A binder for this site on the STAS domain-containing protein from Micrococcales has to solve a problem of mixed chemistry. It must cover a largely nonpolar helical surface while accommodating the hydroxyls, charges and exposed backbone groups around it.

Target sequence: MTSTGFNVEHHGTIEVHVDDDRSRVVLHGEIDGARRDEASAALAAVVTAALPVDIETADVTFIDSSGVAFLVQIHAIGADEGFAVRLVEPSEVVVDVLTMIGLDDRFELAAPGRGAAELTTLVG

Starting nanobody (VHH): EVQLVESGGGLVQAGGSLRLSCVASGITLEDGLNAWYRQPPGNERDWVATILDDDLHYADSVKGRFTVSRDNAKNTLYLQMNSLEPEDTATYYCWDLQYRIWGQGTLVTVSS

Co-folded model of the target and the binder:
């Protein structure tokens, strides 16, 4: 069975939403080299906005070296430009890969949406 | 066949230097994410260093003493280890994220 439903359900997206006080970079699904154009656009938007960045990775199901490069690039830009970059409640997939490569402690973690303690306490 | 092969390990006195090599075949290291790990005798594998393009990252215990690099023309990952300490004694492994494979390891022994 090669129906389109199976392929569509496993693709990924990278979107950027620039608010008044921070940029939200939303990752969904499979984050790999197929997302290159979206990643480039997101990097440009983050640089232009020069605001603190929340990277939302709760719905990431797969990440490869291209996806990790994207995360590292945003973090490096934040360090260079002087704005914070946080991972918002990363999925187990993201945590596992970052841990395997020694980068899990390089990102400030945040709870989804707002106050960090409320959701973490309920899940935890 | 896809594989990573480490070499360059050996016995060295504290304060000495070694360079480890990891030759890849069946895969291309260029633009990839590669890491060095080490497993001290009787312990778990610990992360040592990561290279992603030109971004280099190191465990705190080796910063300033170890340097990771990659020669894309030779499809080879390197770990230059300086100012070695007895605590650096371990089997060193290279790793590739794209294919999620390990090498066989090369033993480094640092004597007092």

Numbering runs sequentially along each chain, not by an antibody scheme. All structures and binding effects described here come from computation rather than measurement.

At the start, the binder's Y37, W95 and W102 gather around target M100, and its W47 and T50 hydrogen-bond to the backbone of target I101. Binder L33 and L52 rest on the helix carrying target V68. Each trial edits the binder and is compared with the baseline, the best design so far.

The first trial changes H to R at position 57 in CDR2 and R to A at position 100 in CDR3. There is reason to expect weaker binding, so the baseline stands. H57 lies against target L103 and hydrogen-bonds to target R106, while binder R100 bonds to the backbone of target I63. The edited design has no reliable pose. Repulsion between two arginines and loss of the backbone bond are both possible causes.

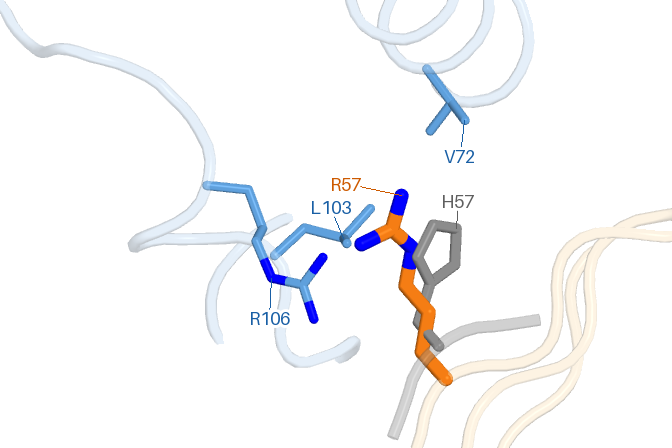
H to R at position 57 is shown near target V72, L103 and R106, with the old side chain gray, the new one orange and target residues blue. Here and below, any dashes link polar atoms that lie close in one sampled model; a bond that most other predictions lack is treated as absent in the text.

The next trial changes R to L at position 100. Predicted binding moves downward, and the edit is dropped. Again the complex cannot be placed with confidence. Leucine, like alanine, has no side-chain donor for the backbone of target I63, which suggests that the arginine's hydrogen bond is useful here.

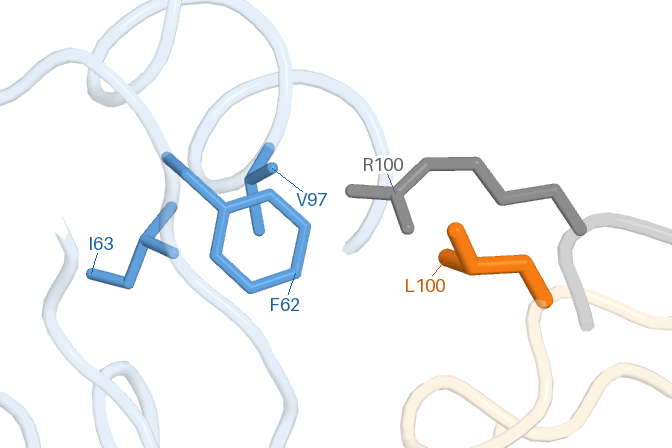
R to L at position 100 is shown with target F62, I63 and V97.

Changing L to M at position 97 in CDR3 increases predicted affinity, and this design becomes the baseline. Leucine touches target D64, S65 and V97; methionine keeps the first two and reaches V68 in place of V97. Its flexible, unbranched chain may follow this surface more closely. Binder H57 also shifts, trading its hydrogen bond with target R106 for bonds to D105 and the G102 backbone.

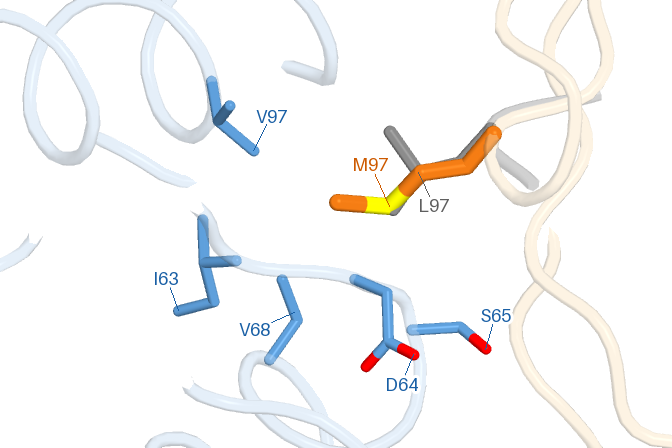
L to M at position 97 is shown with target D64, S65, V68 and V97.

With T to W at position 50 in CDR2, computed affinity is far lower, and threonine stays. Tryptophan keeps the contacts with target I101 and adds L103. However, binder W47 loses its bond to the I101 backbone, binder L33 leaves target V68, and binder D55 loses a salt bridge with target R106. The large ring probably displaces its neighbors, costing more than it adds.

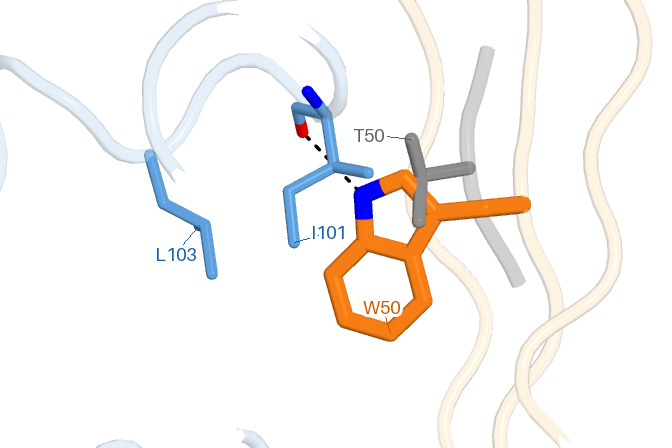
T to W at position 50 is shown beside target I101 and L103.

Another trial combines L to I at position 33 in CDR1 with M to F at position 97. Binding is expected to be much weaker, and neither edit is kept. I33 adds target S65 to its contacts with V68 and I101, while F97 exchanges target V68 for V97. Binder Y37 stops packing against target M100, and binder H57 leaves target G102. These stiffer side chains may unsettle the fit, though their effects cannot be separated.

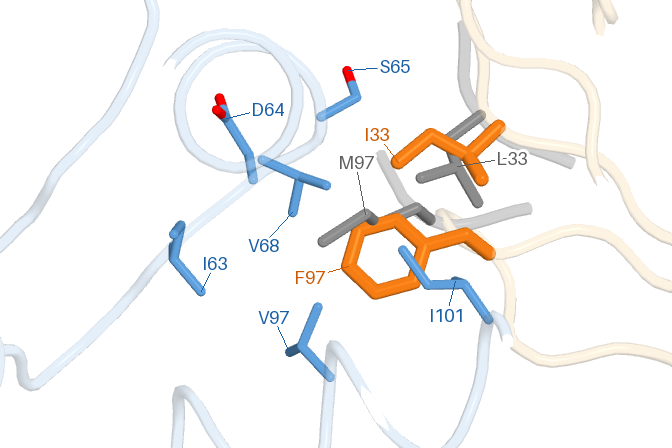
M to F at position 97 and L to I at position 33 are shown with target S65, V68, V97 and I101.

Next come L to T at position 33 and D to F at position 55 in CDR2. The model moves binding upward, and both enter the baseline. Position 33 gives up leucine's packing on target V68 and I101 and hydrogen-bonds to target S65 through both backbone and side chain. Position 55 exchanges its salt bridge with target R106 for packing on V72 and L103. Each residue plausibly suits its surroundings, with a hydroxyl beside a serine and a ring on nonpolar surface, but the gain belongs to the pair.

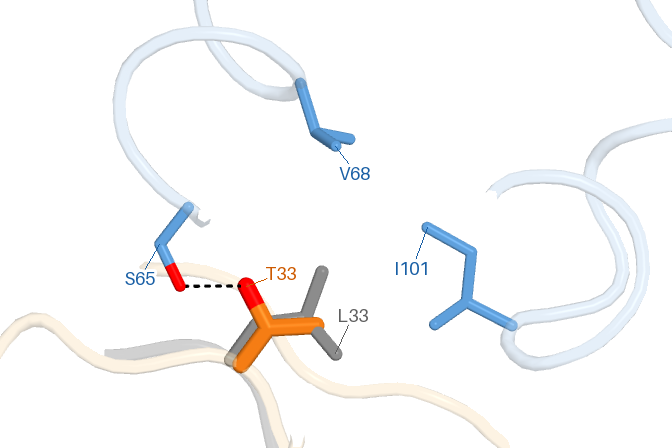
L to T at position 33 is shown with target S65, V68 and I101.

Changing T to S at position 33 and F to M at position 55 decreases predicted binding, so the baseline holds. S33 retains only the backbone bond to target S65, and M55 touches target V72 but not L103. Threonine's methyl may help orient its hydroxyl, and a ring may cover the patch better than a thin chain. Either loss could account for the decline.

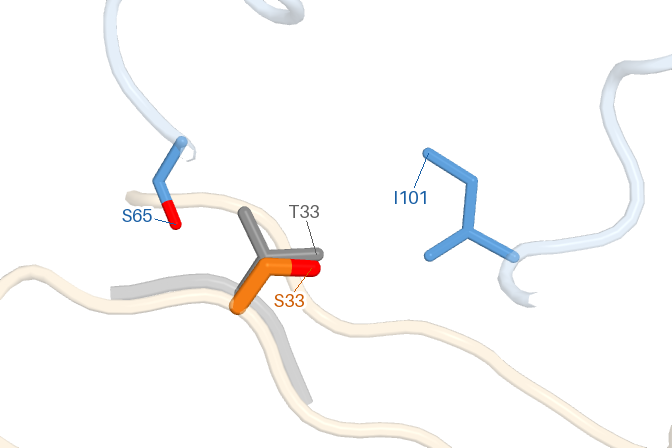
T to S at position 33 is shown near target S65 and I101.

The following trial changes H to F at position 57 and Q to D at position 98 in CDR3. Modelled affinity rises, and both are carried forward. F57 gives up histidine's hydrogen bonds to target G102 and R106 but still lies against L103 and R106. Whereas Q98 has no lasting contact, D98 hydrogen-bonds to both the backbone and side chain of target S65. That serine sits at the start of a helix, where free backbone NH groups often welcome a carboxylate. Binder F55 also moves from target L103 toward Q73 and A76, and binder L52 gains target V72. Neither edit can be credited alone.

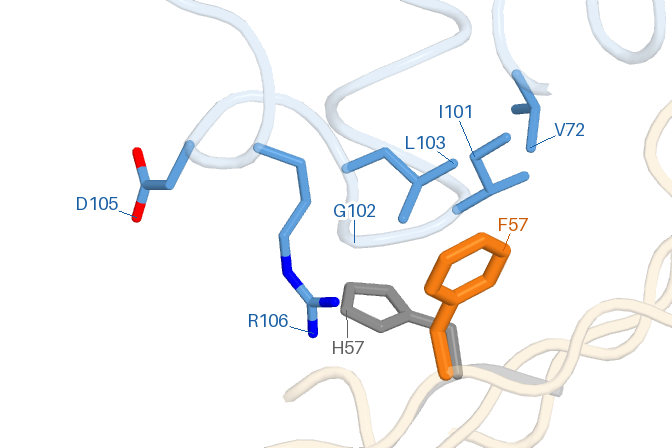
H to F at position 57 is shown with target V72, G102, L103 and R106.

There is reason to expect far weaker binding from F to S at position 57 with D to Q at position 98, and both are discarded. Serine hydrogen-bonds to target R106 but loses the ring's packing, and glutamine lets go of target S65. Binder F55 also slips off target Q73 and A76. One new hydrogen bond apparently cannot offset losses on both sides of the interface.

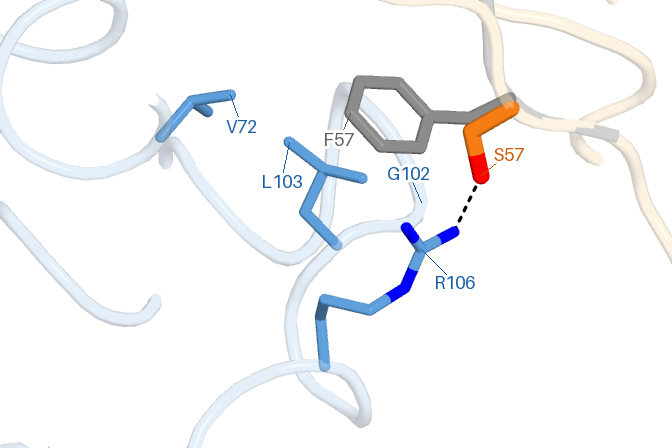
F to S at position 57 is shown with target V72, L103 and R106.

After T to E at position 50 and F to E at position 55, predicted binding falls sharply, leaving the baseline unchanged. E50 still touches target I101 but no longer bonds to its backbone. E55 makes no persistent contact, abandoning target V72, Q73 and A76. Carboxylates are costly to strip of water, and this largely nonpolar surface probably offers little in return.

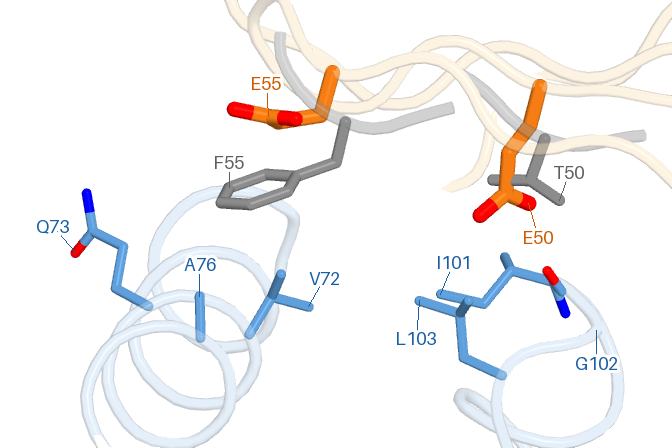
T to E at position 50 and F to E at position 55 are shown with target V72, Q73, A76 and I101.

For M to I at position 97 with D to T at position 98, the computed change is a large decrease, and neither is adopted. In this baseline, methionine spans target D64, S65, V68, V97 and I101, whereas isoleucine reaches only S65 and V97. T98 fails to maintain the bonds to target S65. Shorter reach and lost hydrogen bonding may both contribute.

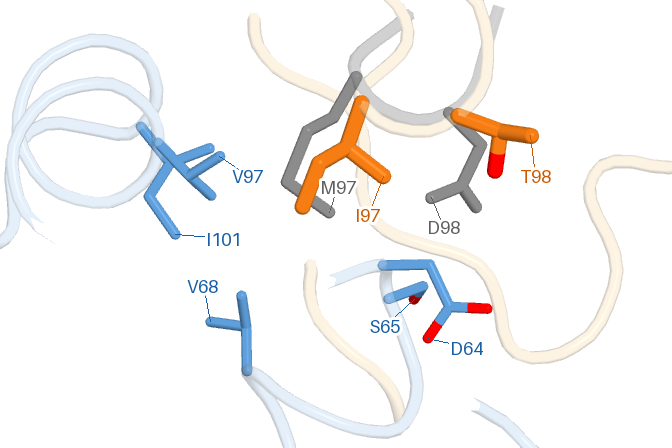
M to I at position 97 and D to T at position 98 are shown with target D64, S65, V68, V97 and I101.

Pairing T to E at position 50 with L to F at position 52 in CDR2 puts modelled affinity far below the baseline, which stays. T50 normally engages target I101, and L52 fits against target V68, A69 and V72. No dependable pose emerges for the variant, so its contacts cannot explain the result. Glutamate at position 50 appears in both this and an earlier steep decline, but never alone.

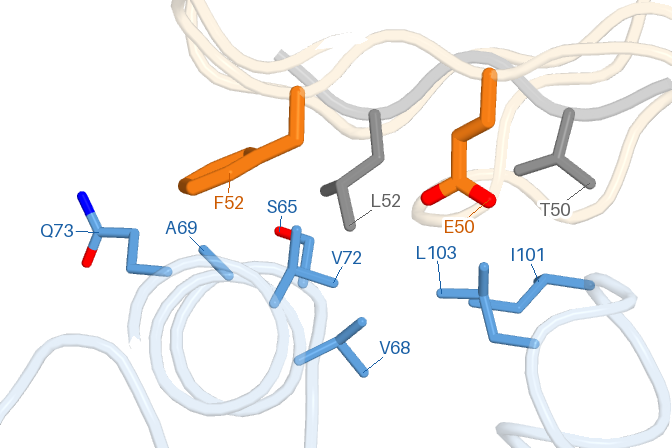
L to F at position 52 and T to E at position 50 are shown with target V68, A69, V72 and I101.

Changing F to L at position 57 is expected to weaken binding, and phenylalanine remains. Leucine keeps target L103 but loses R106, and binder L52 loses target A69. This single edit suggests that nonpolar character is not enough, and that a broad, flat ring fits better.

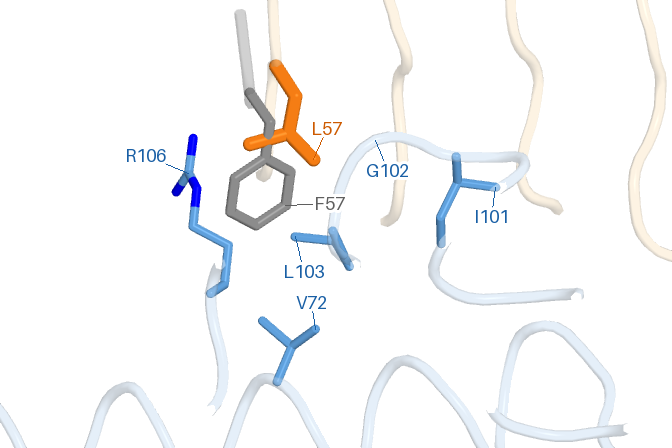
F to L at position 57 is shown with target V72, L103 and R106.

With D to E at position 53 in CDR2, predicted binding moves neither clearly up nor down, so the edit is not retained. Aspartate only grazes target A69 and Q73, while the longer glutamate hydrogen-bonds to Q73. At the interface's edge, such a bond may be worth little more than the bonds to water it replaces.

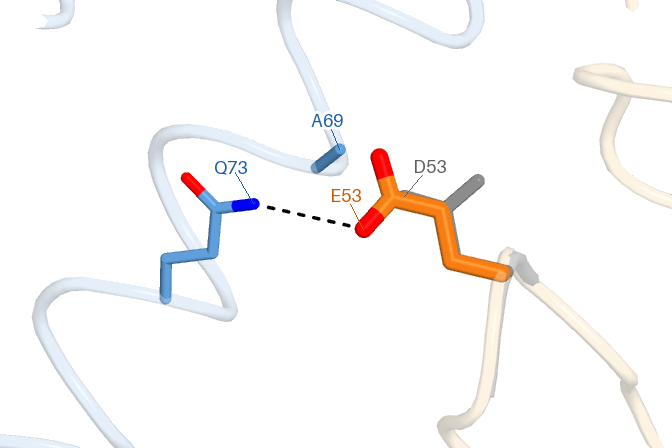
D to E at position 53 is shown beside target A69 and Q73.

For F to Y at position 57, the model shows essentially no change in binding, and the baseline is kept. Tyrosine stays on target L103, although its contact with R106 lapses and binder L52 loses target V72. Since leucine also loses R106 yet fares worse, ring shape seems to matter more than that particular contact.

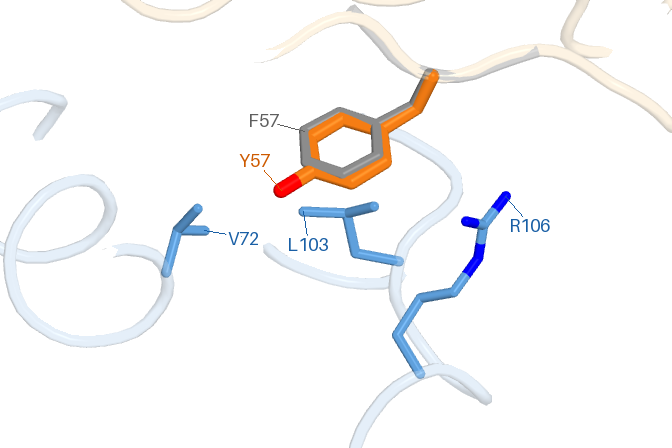
F to Y at position 57 is shown with target V72, L103 and R106.

Combining M to W at position 97 with D to H at position 98 lowers computed affinity greatly, and both are set aside. Tryptophan touches the same target residues as methionine, but H98 has no stable partner. Binder T33 also loses its bonds to target S65 and its packing on I101. The added bulk may disrupt the hydrogen bonding around S65, for which new packing elsewhere does not seem to compensate.

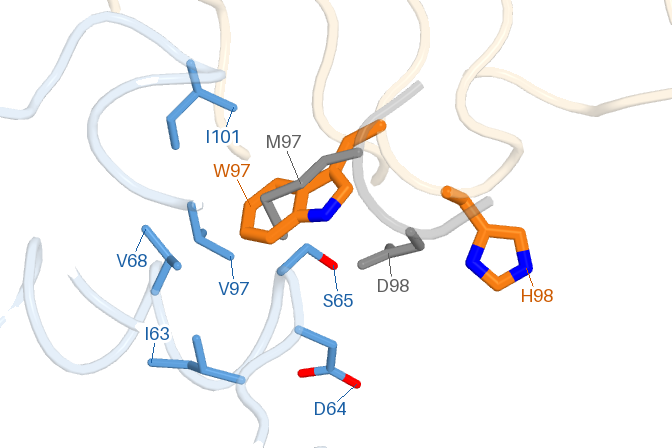
M to W at position 97 and D to H at position 98 are shown with target D64, S65, V68, V97 and I101.

There is reason to expect much weaker binding from Y to M at position 58 in CDR2 with D to L at position 98, so neither is carried forward. Position 58 only brushes target R106 either way. Leucine cannot reproduce aspartate's bonds to target S65, and binder M97 loses target I101. Position 98 is the likelier cause, although it is not tested alone.

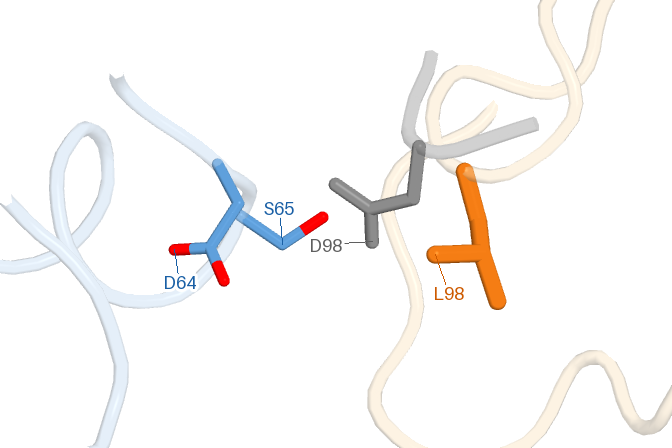
D to L at position 98 is shown near target D64 and S65.

After D to H at position 31 in CDR1, predicted binding stays about level, and the baseline is unchanged. Both residues make only marginal contact with target S65, so this position probably lies too far out to matter much.

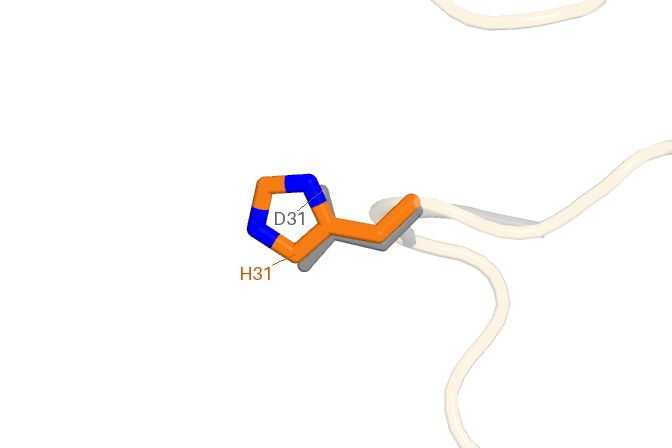
D to H at position 31 is shown, with no target residue close enough to be drawn.

The best design overall carries five edits: L to T at position 33, D to F at position 55, H to F at position 57, L to M at position 97 and Q to D at position 98. It is predicted to bind far better than the start, with a confidently modelled interface.

Final sequence: EVQLVESGGGLVQAGGSLRLSCVASGITLEDGTNAWYRQPPGNERDWVATILDDFLFYADSVKGRFTVSRDNAKNTLYLQMNSLEPEDTATYYCWDMDYRIWGQGTLVTVSS

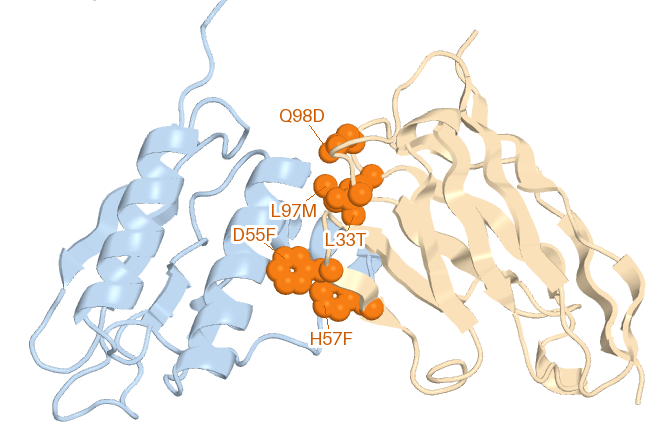
The whole final complex is shown with the target pale blue, the binder pale orange and the side chains that differ from the start as orange spheres.

For this target, the predictions favor nonpolar coverage anchored by a few well-placed hydrogen bonds. Around target M100 and I101, they retain binder Y37, W47, W95 and W102, all unedited, along with a small, hydrogen-bonding threonine at position 50. Target S65 is best served by threonine at binder position 33 and aspartate at 98, with flexible methionine at 97 packing alongside. Binder L52 and F55 cover the helix from target V68 to A76, and phenylalanine or tyrosine at binder position 57 covers target L103.

The predictions argue against bulk at binder position 50, a nonaromatic replacement for F57, and leucine in place of binder R100. From paired edits, they also caution against glutamate at 50 or 55, branched or aromatic residues at 97, and giving up D98. The edits tried at the peripheral positions 31 and 53 bring no clear predicted gain.